Student: The target is a colicin D immunity protein domain-containing protein, and the site is a mostly helical surface. The binder is a nanobody, numbered sequentially rather than by an antibody scheme.

Target: MSIDLINLAKSAAKKEITADDFETKFFEGWRLEGESGVLAKDSKNIADCLYVIFDLAERYTSHPDRESYELDERALRAELEKALKNHGFL

Starting binder: EVQLVESGGGLVQPGGSLTLSCAASGFTFRLNMMAWYRQAPGKKRELVAFITARGKTSYMDSVKGRFTISRDNAKNSVYLQMNSLRAEDTAVYYCAALDTELREYSWGQGTLVTVSS

Modelled complex:
Amino acid sequence: MSIDLINLAKSAAKKEITADDFETKFFEGWRLEGESGVLAKDSKNIADCLYVIFDLAERYTSHPDRESYELDERALRAELEKALKNHGFL
Amino acid sequence: EVQLVESGGGLVQPGGSLTLSCAASGFTFRLNMMAWYRQAPGKKRELVAFITARGKTSYMDSVKGRFTISRDNAKNSVYLQMNSLRAEDTAVYYCAALDTELREYSWGQGTLVTVSS
């Protein structure tokens, strides 16, 4: 479950999938966990990482006229890599 | 105190439409993810759709193209437009809010939707 979402983020950081594919699949995976999503029996480290990634996915946009808080594909990948390293998954 | 109050449920024939509404109070609505869940008798509760604070949406496969979640931050409300209703959509529908900082869900009381001839 939650490790699958971590692995999805790794794939996006490594350019194995597009940022658009990542966004779609991340929110779909989050929804599928949804019976108790917030309180899943993940370790604290996994949960902390996933909420950081949730924020990044929400801020991502493919539109070129993005606001300053929004991320393009390059920025998304960089922030995903940083979050994964900070939590010991890279 | 967080309060979520659903309305709009009722009896409708197959192929019909309903709009569910959820009025929220007691938290900063615009900063929360909002969701609709449903639970049919004897079934697990399932997440039907969610909408993030920035308007990103996700839907369960069986409702894609028929249901639309939306939010109105000025009215602290979230909506579920349900079209082309089927008997399998019969359930109690619950509004939920996720506080991503506290990682806590808040729940409404539910509103019954019955799809029957």

How do they meet?

Tutor: The binder's CDR2 lies across target F27, R31, F54 and E58, its framework touches target R31 and G34, and CDR3 reaches target D48 and Y51. All structures and binding outcomes here are computed, not measured. Each design is compared with the best so far, the parent sequence.

Student: Would dropping R54K with L98I from the panel mean missing a better binder?

Tutor: No, predicted binding declines. In the parent sequence, CDR2's R54 forms a salt bridge with target E58 and rests against target Y69, while CDR3's L98 grazes target W30 and Y51. The variant cannot be placed reliably on the target, and neither substitution can be singled out.

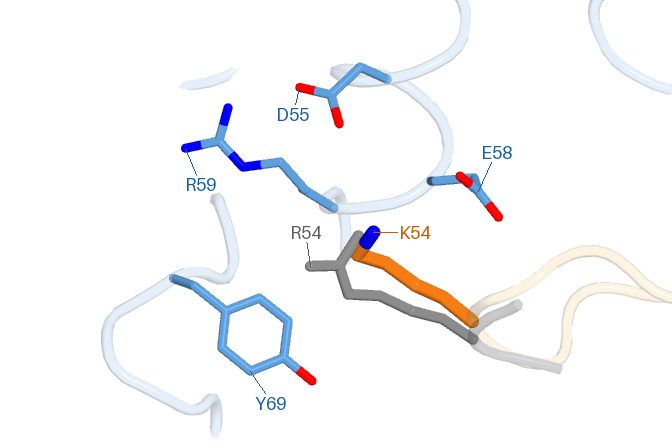
R54K near target D55, E58, R59 and Y69, with the old side chain gray, the new one orange and target residues blue. Throughout, dashed lines are the polar contacts of just the one model drawn; the text goes by what most predictions agree on, which may be fewer bonds.

Student: Assess whether T100I damages binding.

Tutor: It doesn't; modelled binding is about the same. In CDR3, threonine touches target Y51, while isoleucine also reaches W30 and F54. The extra nonpolar contact brings no clear gain here, so the parent sequence stays.

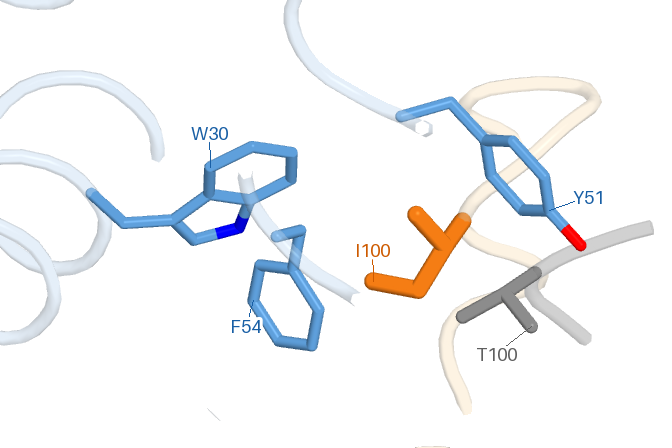
T100I beside target W30, Y51 and F54.

Student: Is the variant with L98F and R103K going to bind worse?

Tutor: Yes, it is predicted to. Binder L98 has only glancing contacts, but R103, also in CDR3, pairs with target D48 and lies against Y51. No dependable complex emerges for the variant. Phenylalanine may be too bulky, or lysine a poor stand-in for arginine, but the pair doesn't separate these ideas.

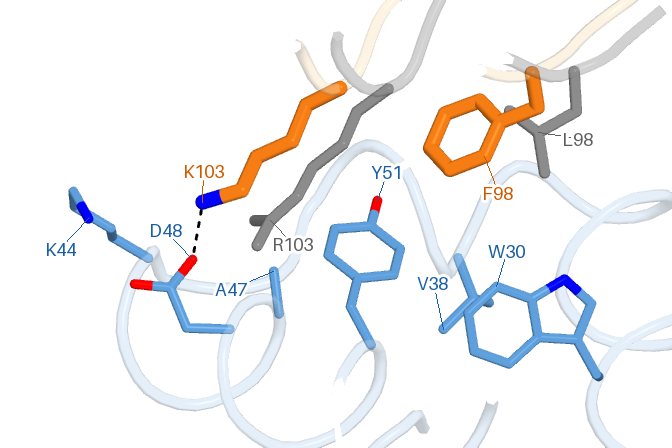
L98F and R103K with target W30, A47, D48 and Y51.

Student: Is binding lost with Y105R?

Tutor: Yes, predicted binding declines. CDR3's Y105 has no persistent target contact in the parent sequence, and the variant's placement is uncertain, so contacts don't explain the decline.

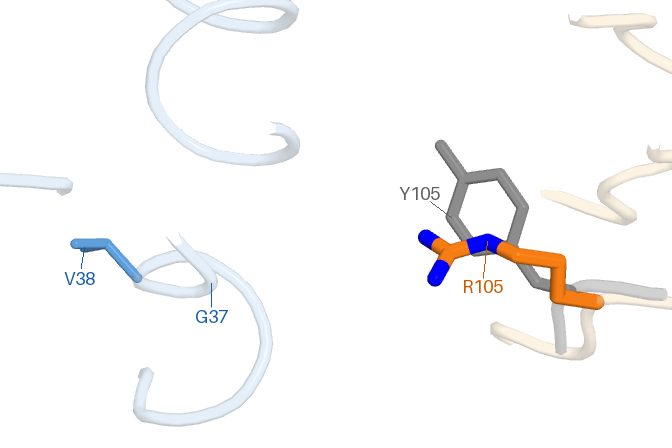
Y105R near target G37 and V38.

Student: Say whether A53P raises binding.

Tutor: It does in the predictions, and A53P joins the parent sequence. In CDR2, alanine makes a backbone hydrogen bond to target E58. Proline gives that up and fits its ring against target F54 and E58. Elsewhere, binder M33 gains contact with target W30, binder Y37 hydrogen-bonds to target R31, and binder F50 reaches target E28, although binder T52 leaves target F54. Proline restricts the backbone, so it may hold the loop in a shape that suits this surface.

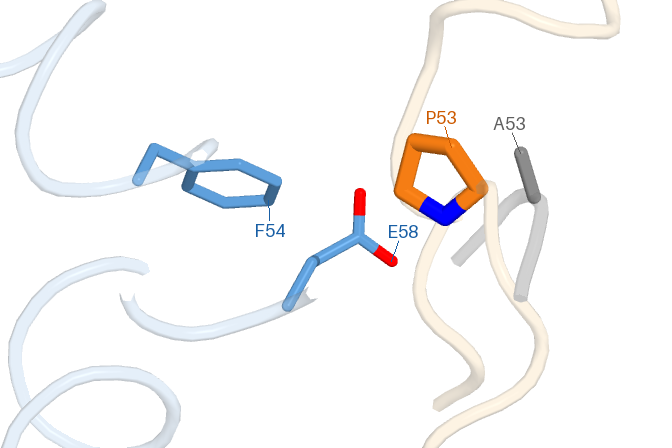
A53P beside target F54 and E58.

Student: Would I miss a better binder by leaving out R54N?

Tutor: No, expected binding falls sharply. Binder R54 now forms a salt bridge with target D55, and both touches target E58 and hydrogen-bonds to it through the backbone. The asparagine variant has no trustworthy placement, so the cause remains open.

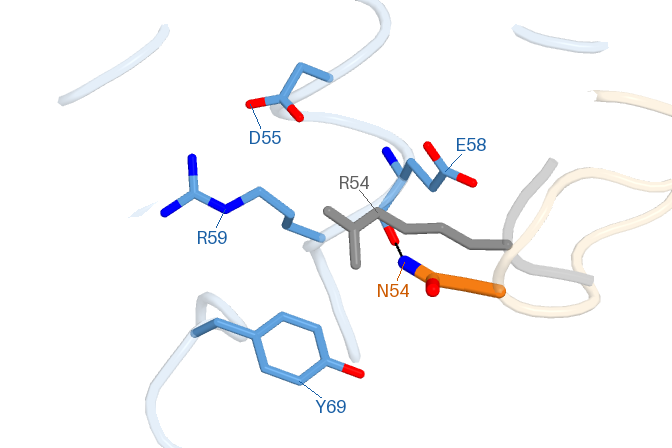
R54N near target D55, E58, R59 and Y69.

Student: Assess whether S58D with L102T damages binding.

Tutor: It does; computed binding suffers. CDR2's S58 only brushes target E28, and aspartate makes no lasting contact. Neither does leucine or threonine at CDR3 position 102. Binder Y37 loses its bond to target R31, and binder M33 and F50 lose some packing. Aspartate might be repelled by target E28, but this design doesn't isolate it.

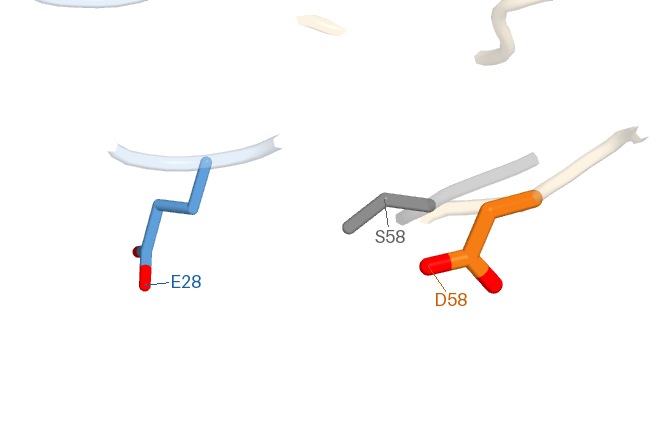
S58D near target E28.

Student: Is the F50N variant going to bind worse?

Tutor: Yes, worse in the model. CDR2's F50 lies against target F27, E28 and R31, whereas asparagine scarcely reaches R31. New polar contacts appear elsewhere, but the hydrogen bonds from binder Y37 and Y105 to target R31 disappear. A small polar group probably cannot replace the broad surface of the ring.

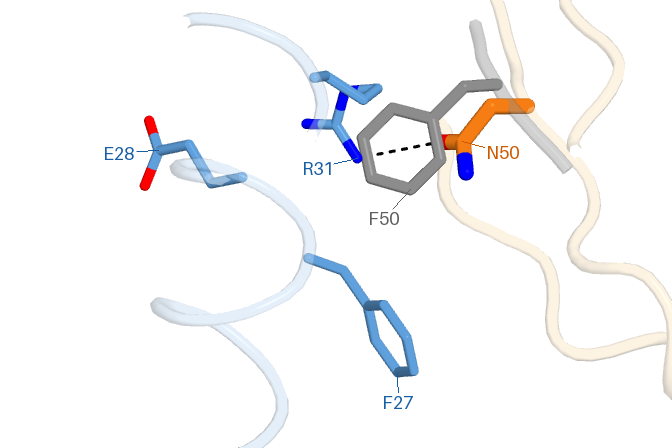
F50N with target F27, E28 and R31.

Student: Is binding lost with P53Y?

Tutor: Yes, it is predicted to weaken. Tyrosine restores the backbone hydrogen bond to target E58 but loses proline's packing against F54 and E58. The binder shifts, and its M33, Y37 and F50 lose the contacts they gained with proline. That suggests loop shape matters more here than side-chain size.

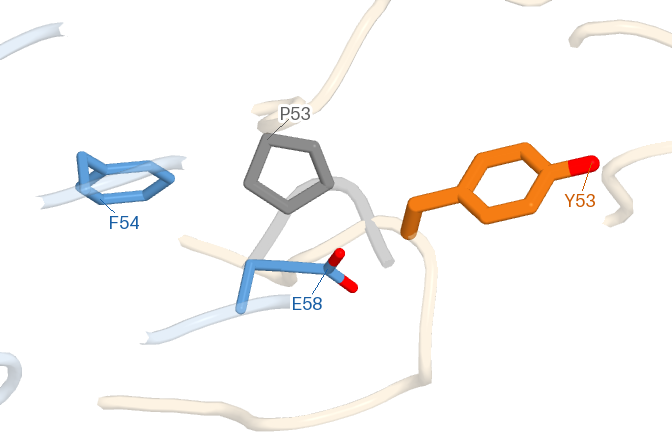
P53Y beside target F54 and E58.

Student: Say whether T100I raises binding now that the parent sequence carries P53.

Tutor: It does; predicted binding improves, and T100I is carried forward. Threonine has no stable target contact in this background, while isoleucine nestles against target W30, Y51 and F54. Binder T52 also regains target F54, though binder Y105 loses its bond to the backbone of target R31. A branched hydrophobic side chain suits this aromatic patch. Since the same substitution is neutral alongside A53, its benefit seems to depend on how P53 seats the binder.

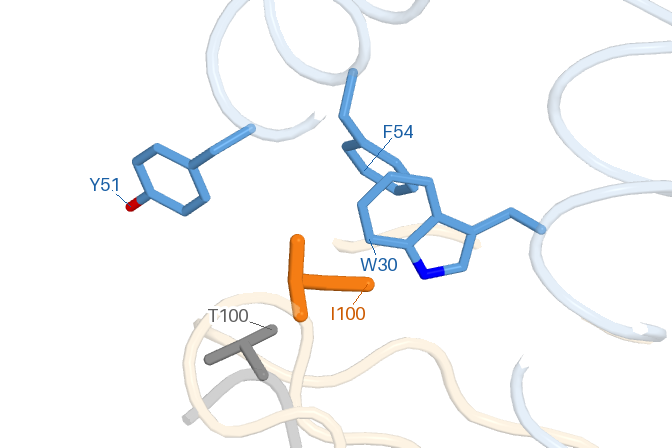
T100I with target W30, Y51 and F54.

Student: If I drop M33F with R54G, do I miss a better binder?

Tutor: No, modelled binding is far weaker. CDR1's M33 touches target W30, R31 and F54, but phenylalanine keeps only F54. Binder G54 retains the backbone bond to target E58 and loses the salt bridge to D55. Binder R103 also loses its links to target D42 and A47. Flexible methionine may fit where a rigid ring cannot, though either substitution could contribute.

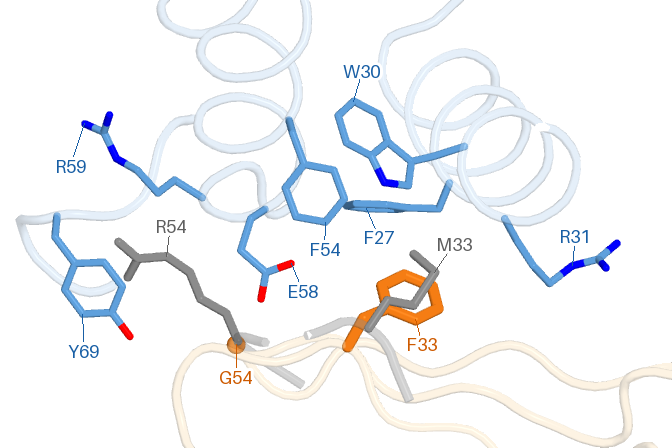
M33F and R54G with target W30, R31, F54 and E58.

Student: Assess whether R54K alone damages binding.

Tutor: It doesn't; predicted binding is stable. Lysine keeps the positive charge, the salt bridge to target D55 and both kinds of contact with target E58. With no clear gain, the parent sequence keeps R54.

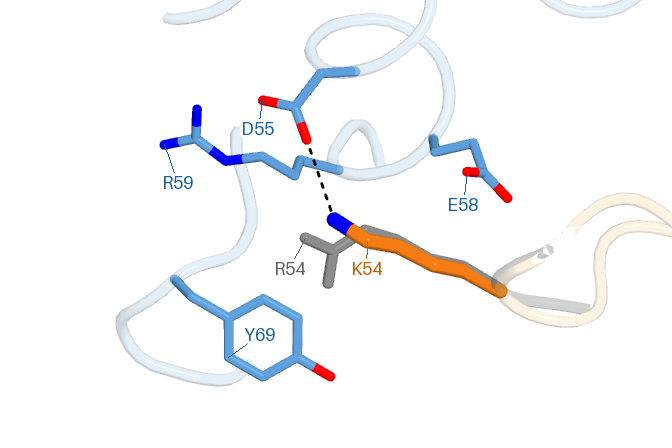
R54K near target D55, E58, R59 and Y69.

Student: Is R54K together with L102T going to bind worse?

Tutor: No, it is predicted to bind better, and both enter the parent sequence. Binder K54 again reproduces arginine's contacts, and binder position 102 stays without steady contact. Because R54K alone is neutral, the comparison points to L102T, at least alongside lysine. Contacts don't explain the gain; an effect on the shape of CDR3 is one guess.

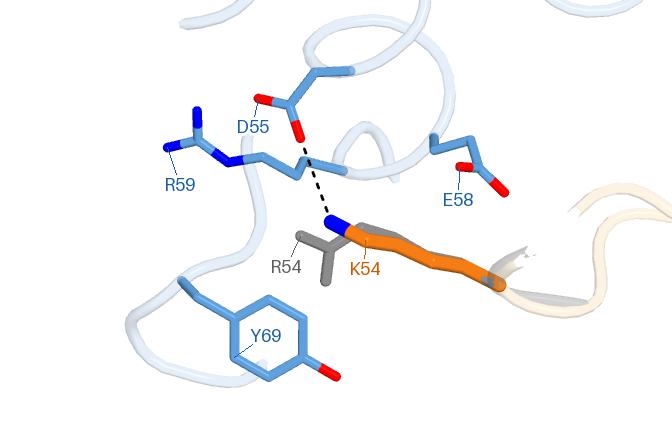
R54K with target D55, E58, R59 and Y69.

Student: Is binding lost with K54G?

Tutor: No, it is roughly preserved in the model, and the parent sequence keeps K54. Glycine loses the salt bridge to target D55, and binder positions 52 to 54 stop packing against target E58, yet the backbone hydrogen bond to E58 survives. The charge therefore looks dispensable here, so its loss alone is a poor explanation for R54N. This also casts suspicion on M33F in the earlier pair, although the backgrounds differ.

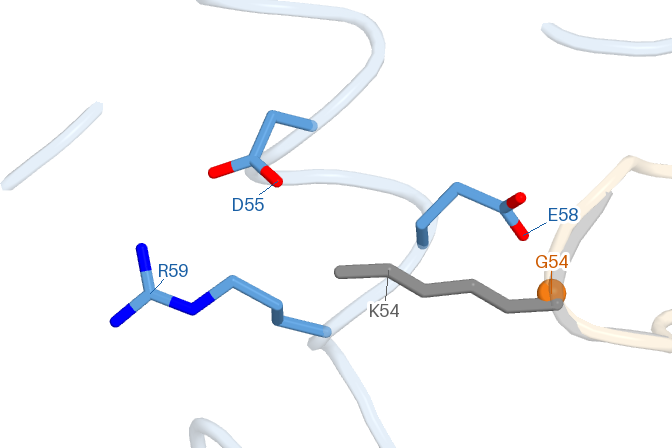
K54G near target D55, E58 and R59.

Student: Say whether P53A with K54R raises binding.

Tutor: It doesn't; it lowers predicted binding greatly. Alanine trades proline's packing against target F54 and E58 for a backbone hydrogen bond. Arginine keeps target E58 and reaches R59 and Y69, but has no salt bridge to D55. Binder M33 and Y37 both lose target R31. Since exchanging arginine and lysine is neutral on its own in an earlier design, removing proline is the likelier cause.

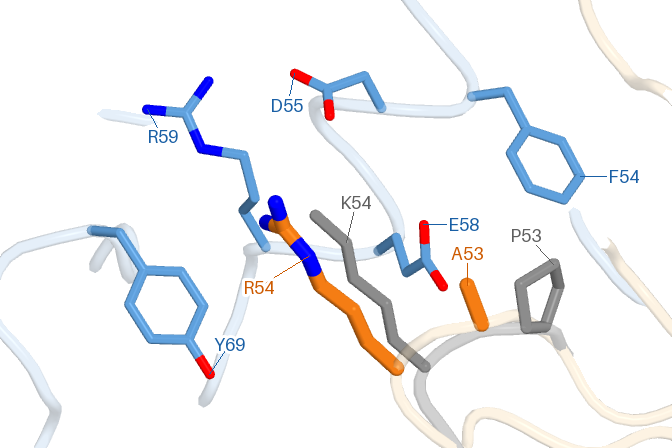
P53A and K54R with target F54, D55, E58, R59 and Y69.

Student: Would leaving out I100R with R103G mean missing a better binder?

Tutor: No, computed binding drops steeply. Arginine at binder position 100 keeps target Y51 and F54 but loses W30, and brings a charge to the aromatic patch. In the parent sequence, binder R103 lies along target W30, L39, A40 and A47, hydrogen-bonds to the backbones of L39 and A47, and pairs with D42. Glycine leaves only faint contacts. Both losses could matter, and their shares are unknown.

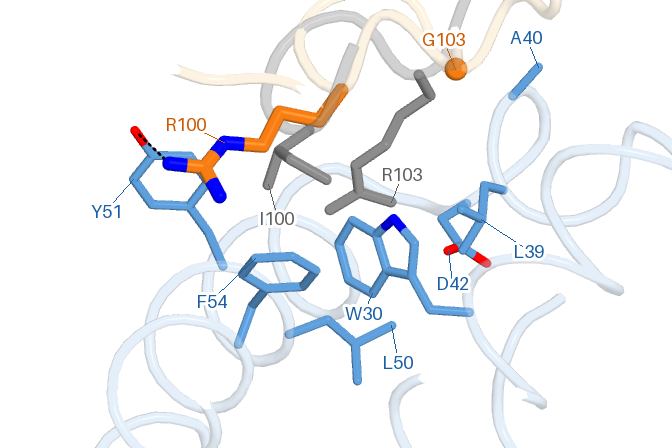
I100R and R103G with target W30, L39, A40, D42, Y51 and F54.

Student: Which design is best overall?

Tutor: The one carrying A53P, R54K, T100I and L102T. It is predicted to bind far better than the starting nanobody, and its interface is modelled with confidence.

Final binder: EVQLVESGGGLVQPGGSLTLSCAASGFTFRLNMMAWYRQAPGKKRELVAFITPKGKTSYMDSVKGRFTISRDNAKNSVYLQMNSLRAEDTAVYYCAALDIETREYSWGQGTLVTVSS

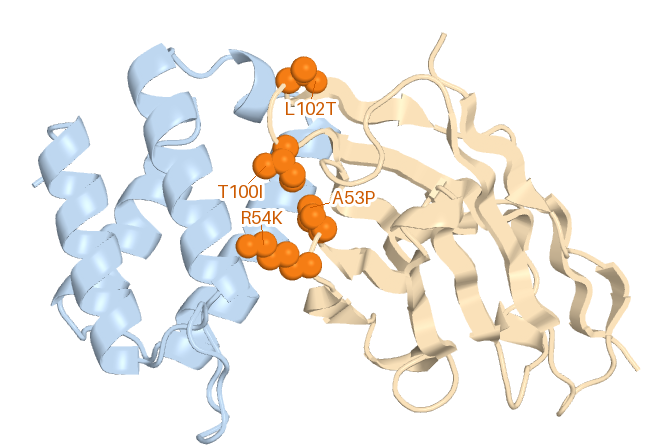
The whole final complex, with the target pale blue, the binder pale orange and side chains that differ from the start as orange spheres.

Student: What does this target want from a binder?

Tutor: The predictions favor nonpolar cover for the target's aromatic residues. That means proline at binder position 53 against target F54 and, with it in place, isoleucine at 100 against target W30, Y51 and F54. They also favor keeping binder F50 over target F27 and R31 and, on less direct evidence, a flexible methionine at binder position 33.

Around that core, the favored design pairs binder R103 with target D42 and binder K56 with target E23. Binder Y37 hydrogen-bonds to target R31, while binder T52 and the backbone at 54 hold target E58. Binder Y37, T52 and K56 are never varied, so their value is inferred from contacts alone. Position 54 accepts arginine, lysine or, in the final background, glycine, and threonine is favored at 102 without an evident contact.

In the binder, the predictions argue against asparagine at 50 or 54, alanine or tyrosine at 53, and arginine at 105. M33F, S58D, L98I, L98F, I100R, R103K and R103G also deserve caution, though each is disfavored only as part of a pair.